# Shaping a minibinder against a UPF0235 protein

The starting design was a 92-residue minibinder set against the strands of its target, UPF0235 protein GX298_08445 from Planctomycetota. Every structure and every effect on binding described here was computed, not measured.

Target sequence: MSKRADKTADTSEVSPVPFARFTVKVVPGSSRTQCCGVHDGMMRIRLAAPPEKGKANKALIAYLAGLLSVKKNAVRILSGQAAPIKQIVVEGLDDATVTACLDRATS

Starting binder: GEEEKEEKKKELKKLLKKIKNDPKDLKEVVNAIDDIEKEDIIDILREFKFSEEILRYLRIFIYFYLPGYSFIGPKLSKKERKEIFLDYLDQQ

Predicted structure:
Amino acid sequence: MSKRADKTADTSEVSPVPFARFTVKVVPGSSRTQCCGVHDGMMRIRLAAPPEKGKANKALIAYLAGLLSVKKNAVRILSGQAAPIKQIVVEGLDDATVTACLDRATS
Amino acid sequence: GEEEKEEKKKELKKLLKKIKNDPKDLKEVVNAIDDIEKEDIIDILREFKFSEEILRYLRIFIYFYLPGYSFIGPKLSKKERKEIFLDYLDQQ
């Protein structure tokens, strides 16, 4: 009986995990967070968050993670932490899946 | 040529042997792979063992930097994607 319970990362899996990258533009929101559709090649997201900068980013990550059914640590802001236009990466989903989910969430 | 391609792969392997548990160690790797094909980069990376933390950064880098993916957003050049990732590493 061989044991394969090693939790150490396997380097053979460097590439097979799907990822998606997309650009969001955070716009002034109402009392709720919602996807507003793709405009100028960016997903516009109305974000209901306190004015403190760190809280807005945390709210955005939580919203996207919930919408995409992934853990919060699978959603990362690669750029634009202090700007309305942000580059987002999502681990565990491919571009087609994310695009479909964002499209369904729009309205 | 083929000899120049093999020299670049050899250089990449030397850099990968030096990686510790600091994501900033990946900055030299990012700069060394400019002219190496995606499949070759992946094959080389499979020869090494990395911590789970380093693997997460490598997965993002491979996906974000290398060709063959699509996304919602303005098209970013290879140079722009590389600079975004290097800046991300600096924030860590």

The binder's helix 4 laid Arg59, Ile60, Tyr63 and Phe64 across a surface formed by target Phe19, Arg21, Arg76 and Leu78. From helix 5, Ile84 and Tyr88 also met target Leu78. Between these helices, a binder loop made backbone hydrogen bonds to target Thr23 and Gly41.

## Round 1

The binder received p.Ile62Phe in helix 4 and p.Ser70Arg in the loop, and scored below the starting design. Ile62 had rested on target Val14, while Ser70 had grazed target Asp95. Both replacements were bulkier, but the variant could not be placed reliably, leaving the cause unclear.

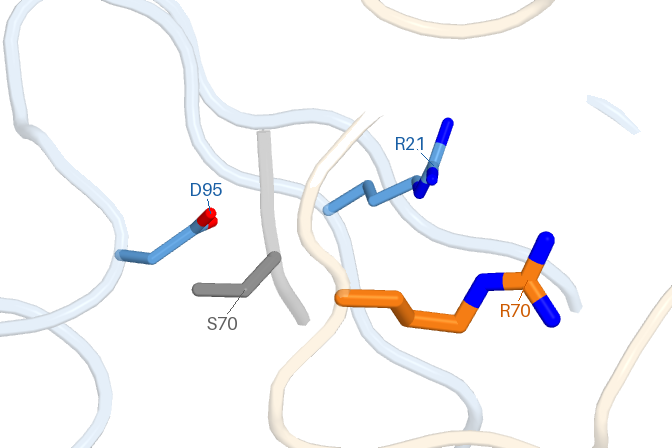
The p.Ser70Arg site, with the old side chain in gray, the new in orange, and target Arg21 and Asp95 in blue. Throughout, dashed lines are the polar contacts of just the one model drawn; the discussion ignores those that don't recur across predictions.

## Round 2

The loop substitutions p.Ser70Pro and p.Phe71Val were predicted to strengthen binding. Pro70 settled against target Arg21, previously the partner of Phe71. Val71 formed a backbone-to-backbone hydrogen bond with that arginine and touched target Asp95 and Thr99. Proline restricts the backbone and valine favors extended conformations, so together they may have aligned the loop with the target strand. Both were carried forward.

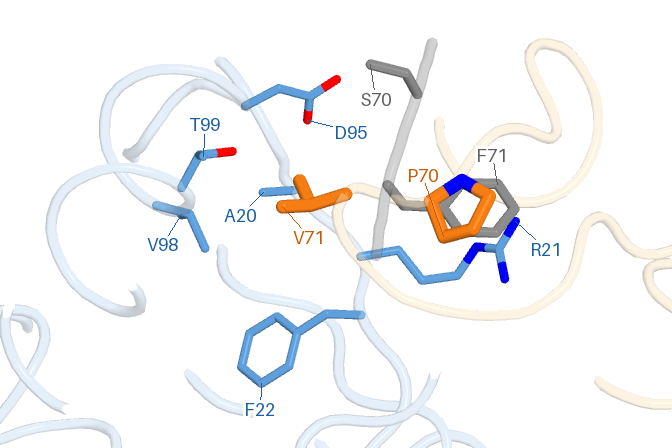
The p.Ser70Pro and p.Phe71Val sites beside target Arg21, Asp95 and Thr99.

## Round 3

In helix 4, p.Ile62Gly came out behind the best design so far in the prediction. Ile62 now only brushed target Val14, and glycine made no lasting contact. With so little contact at stake, glycine's tendency to destabilize helices was a plausible cause.

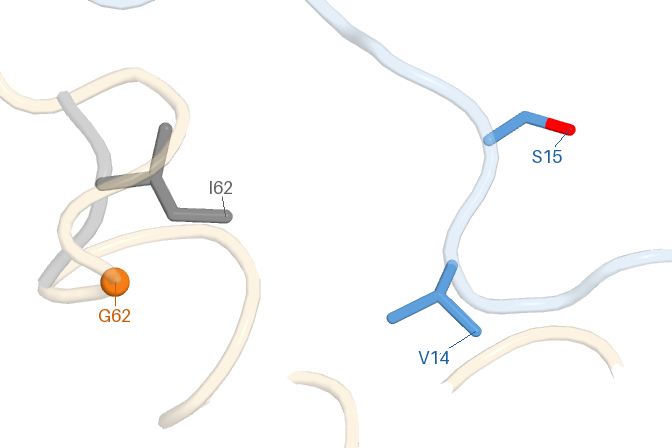
The p.Ile62Gly site near target Val14 and Ser15.

## Round 4

Combining p.Glu52Leu and p.Ile62Tyr in helix 4 with p.Pro74Asn in the loop was inferior by the score. Asn74 hydrogen-bonded to target Thr23 and Gln87, where proline had simply leaned on Thr23, but binder Val71 lost its backbone bond to target Arg21. Leu52 scarcely reached the target, and Tyr62 had no stable partner. The new polar contacts may have cost the loop its alignment.

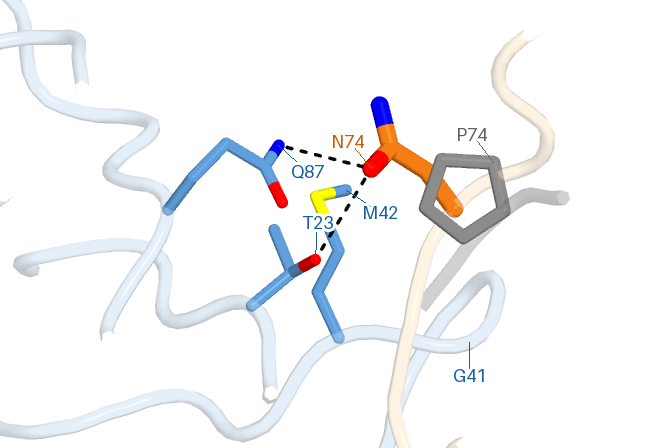
The p.Pro74Asn site with target Thr23 and Gln87.

## Round 5

With p.Pro67Asp, at the end of helix 4, the binder scored above the best design so far. Neither residue made steady contact with the target, so contacts did not explain the gain. Removing proline may have eased the local backbone. Asp67 was retained.

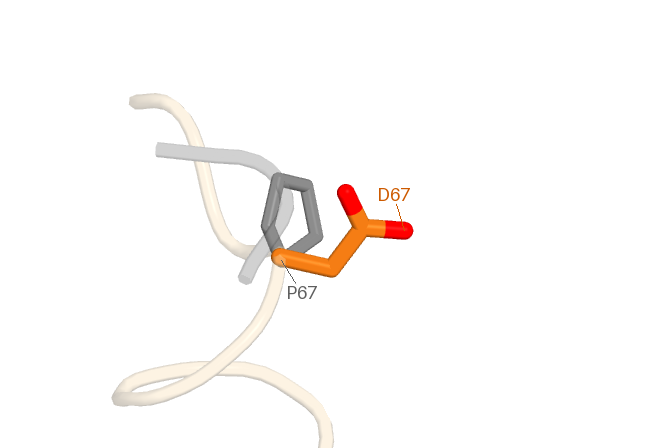
The p.Pro67Asp site, with no target residue near enough to draw.

## Round 6

Together, p.Ile60Val and p.Phe64Trp in helix 4 and p.Leu76Met in the loop came out ahead in the prediction. Trp64 kept phenylalanine's contacts with target Arg21 and Leu78, and its larger ring also reached Gln87 and Val89. Val60 stayed on target Phe19 and Arg76 but left Leu78, while Met76 sat against target Gln87, which leucine had only skimmed. The smaller valine may have complemented the larger ring. All three were kept.

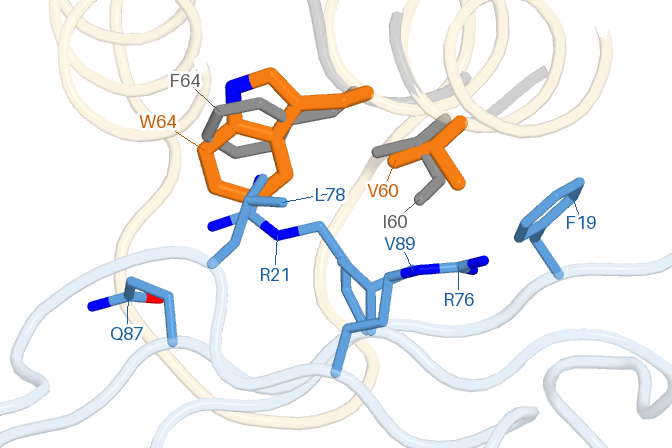
The p.Phe64Trp and p.Ile60Val sites over target Phe19, Leu78, Gln87 and Val89.

## Round 7

The helix 4 substitution p.Tyr63Asn was predicted to weaken binding greatly. Tyr63 had covered target Phe19, Ala20, Arg21 and Val89 and hydrogen-bonded to the Arg21 backbone. Asn63 touched Phe19 and bonded to Arg21 through its own backbone. In this setting, a small amide apparently could not replace the ring's broad surface.

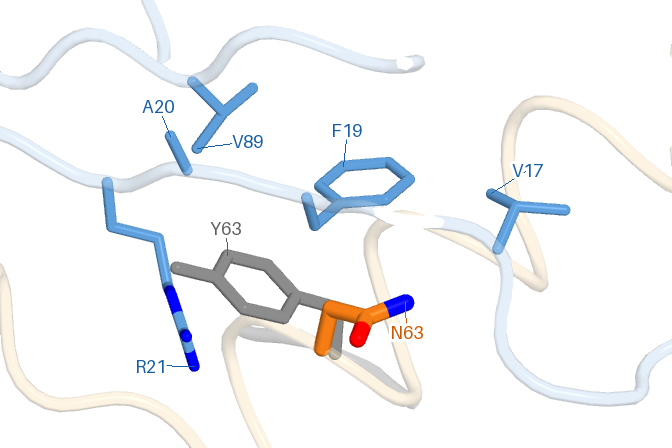
The p.Tyr63Asn site against target Phe19, Ala20, Arg21 and Val89.

## Round 8

Restoring the original helix 4 residue with p.Val60Ile scored below the best design so far. Either side chain met target Phe19 and Arg76, so the extra methyl group found no new partner, and binder Lys49 slipped off target Ser12. This isolated reversal suggested that valine fitted better once Trp64 and Met76 were present.

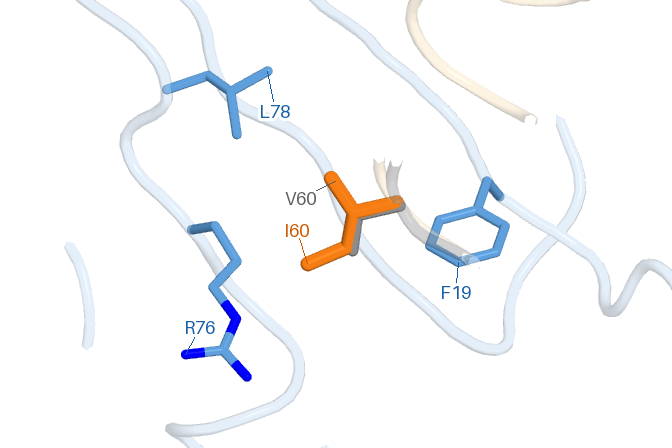
The p.Val60Ile site with target Phe19, Arg76 and Leu78.

## Round 9

Pairing p.Tyr63Asn with p.Ile84Val in helix 5 was far inferior by the score. Asn63 again gave up packing against target Ala20, Arg21 and Val89, while the shorter Val84 held target Leu78 but lost Ser79. Judging from round 7, removing the tyrosine could have sufficed.

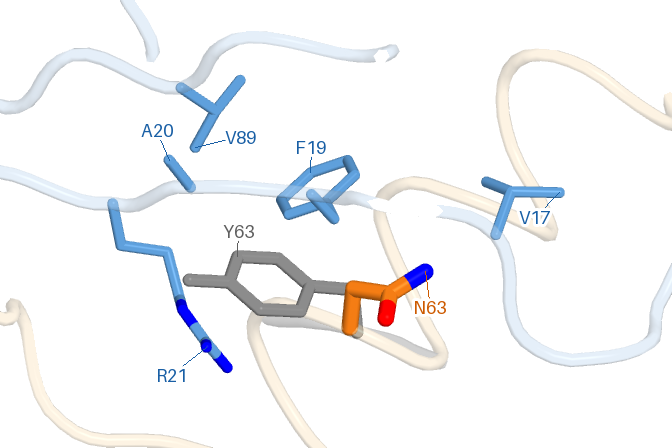
The p.Tyr63Asn site near target Val17, Phe19 and Arg21.

## Round 10

The set of p.Leu45Ile in helix 3, p.Tyr63Asn in helix 4 and p.Tyr69Gly in the loop left predicted binding about unchanged. Ile45 touched target Val14 as leucine had, and Asn63 again covered less than tyrosine. However, binder Asp67 gained a salt bridge and a backbone hydrogen bond to target Arg21. A flexible Gly69 may have permitted this compensation, although it was never tested alone. The set was not adopted.

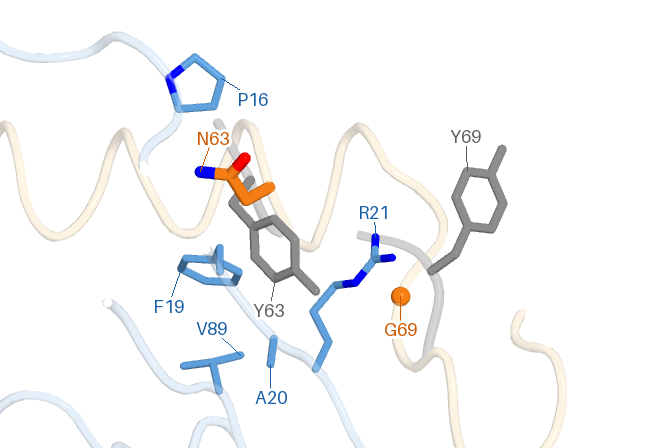
The p.Tyr63Asn and p.Tyr69Gly sites with target Phe19, Ala20 and Arg21.

## Round 11

A variant carrying p.Lys49Pro, in the loop before helix 4, with p.Tyr63Asn and p.Ile84Val fell far behind in the prediction. Pro49 lost lysine's contact with target Ser12, and Asn63 and Val84 repeated their losses of round 9. No Asp67 salt bridge appeared to offset them.

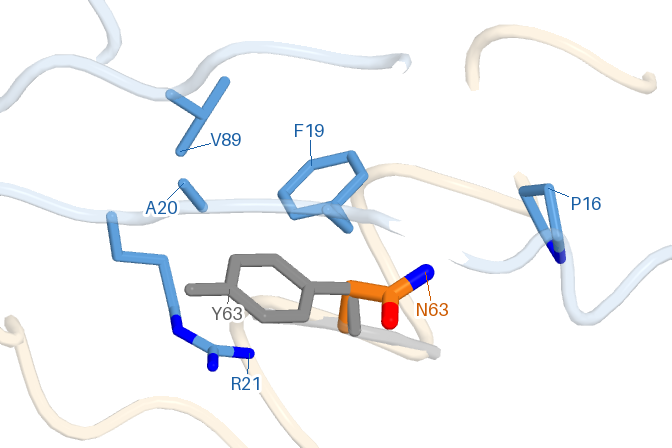
The p.Tyr63Asn site beside target Pro16, Phe19 and Arg21.

## Round 12

Introducing p.Pro70Asn in the loop with p.Ile84Gln and p.Phe85Tyr in helix 5 was predicted to weaken binding sharply. Pro70 had lain against target Arg21, and Ile84 and Phe85 against target Leu78. No dependable arrangement of the complex emerged. A looser loop or added polarity around the target leucine could each have contributed.

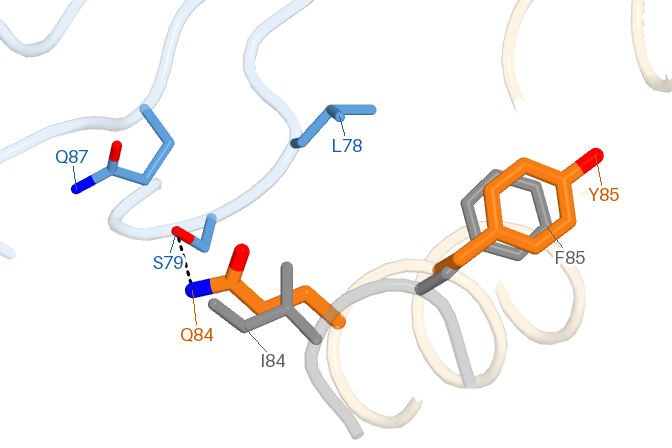
The p.Ile84Gln and p.Phe85Tyr sites near target Leu78, Ser79 and Gln87.

## Round 13

With p.Lys49Tyr before helix 4, p.Leu58Val within it and p.Tyr88Phe in helix 5, the binder scored far below the best design so far. Position 49 traded target Ser12 for Glu13, Val58 lost a glancing contact with target Val14, and Phe88 reached target Arg76 as well as Leu78. Meanwhile, binder Tyr63 and Trp64 both left target Val89, suggesting that peripheral changes had shifted the central rings.

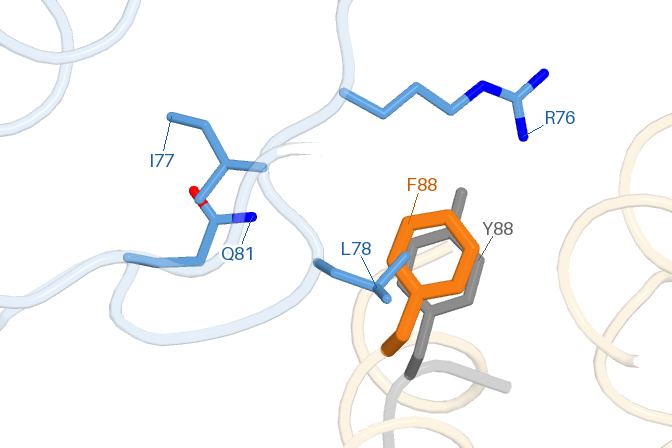
The p.Tyr88Phe site with target Arg76 and Leu78.

## Round 14

The combination of p.Arg56Asp and p.Val60Leu in helix 4 with p.Gly73Leu in the loop was markedly inferior by the score. Arg56 had sat near the like-charged target Arg76, so an acid looked reasonable, but the complex could not be modelled with confidence. Leucine may have crowded position 60 or disturbed the backbone bond from Gly73 to target Gly41.

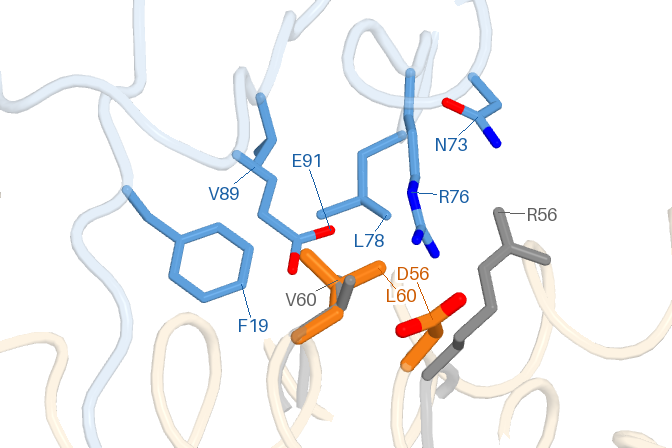
The p.Val60Leu and p.Arg56Asp sites near target Phe19, Arg76 and Glu91.

## Round 15

In helix 1, p.Glu11Lys scored about level with the best design so far. Neither side chain engaged the target consistently, which probably explained why reversing the charge mattered so little. Glu11 stayed.

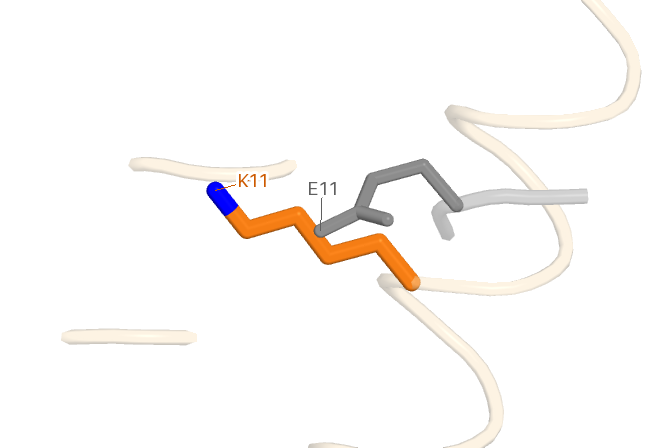
The p.Glu11Lys site, with no target residue within drawing distance.

## Round 16

The helix 4 substitutions p.Arg56Ala, p.Tyr63Gly and p.Trp64Asp came out far behind in the prediction. Ala56 removed the positive charge near target Arg76, and Asp64 formed a salt bridge with target Arg21. Yet Gly63 hardly reached target Phe19, and Asp64 lacked tryptophan's contacts with target Gln87 and Val89. Better charge pairing seemingly could not repay the loss of both rings.

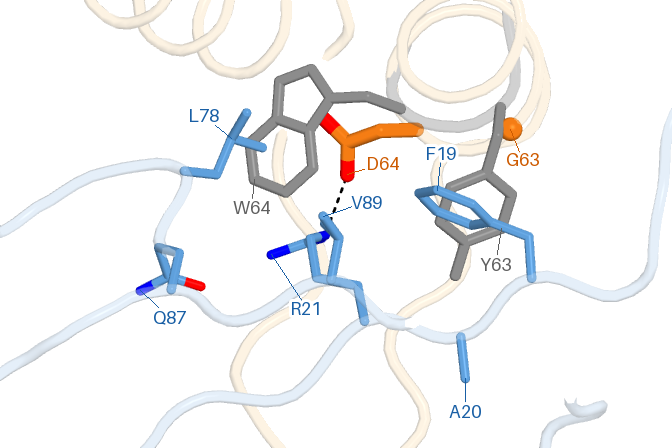
The p.Trp64Asp and p.Tyr63Gly sites over target Phe19, Arg21, Leu78 and Val89.

## Round 17

Joining p.Arg59His in helix 4 to p.Ile84Val in helix 5 was predicted to weaken binding substantially. His59 kept arginine's contact with target Phe19, added Val17 and hydrogen-bonded to the target's Ser15 backbone. Binder Tyr63 also picked up target Val17, losing Ala20 and its bond to the Arg21 backbone. Since Val84 preserved isoleucine's partners, a displaced helix 4 was a plausible cause, though neither substitution was tested alone.

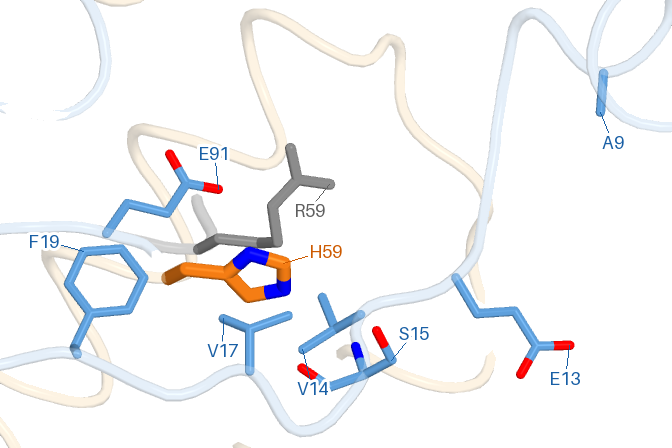
The p.Arg59His site with target Ser15, Val17 and Phe19.

## The final design and what the target favors

The best design overall came from round 6 and carried p.Ile60Val, p.Phe64Trp, p.Pro67Asp, p.Ser70Pro, p.Phe71Val and p.Leu76Met. It scored far above the start, with a confidently predicted interface.

Final binder: GEEEKEEKKKELKKLLKKIKNDPKDLKEVVNAIDDIEKEDIIDILREFKFSEEILRYLRVFIYWYLDGYPVIGPKMSKKERKEIFLDYLDQQ

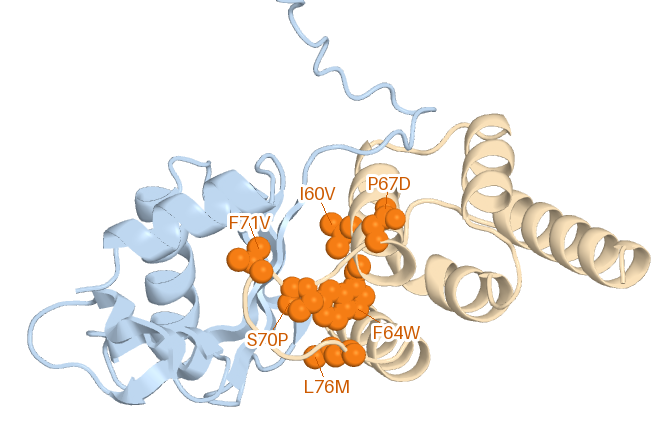
The final complex, with the target in pale blue, the binder in pale orange and side chains that differ from the start as orange spheres.

The predictions favored large aromatic side chains at binder positions 63 and 64, spread over target Phe19, Arg21, Leu78 and Val89, beside a compact valine at 60. In the loop, they favored Pro70 with Val71, and binder residues 71 to 73 making backbone hydrogen bonds to target Arg21, Thr23 and Gly41. Aspartate was preferred to proline at binder position 67. Binder Met76 on target Gln87, and binder Ile84, Phe85 and Tyr88 around target Leu78, supplied further nonpolar packing, though their separate contributions remained untested.

The predictions argued against glycine at binder position 62, extra bulk at 60 and removal of the central rings; losing Tyr63 was tolerated only in a variant where Asp67 paired with target Arg21. New hydrogen bonds or salt bridges generally did not make up for lost central packing or a disturbed loop backbone.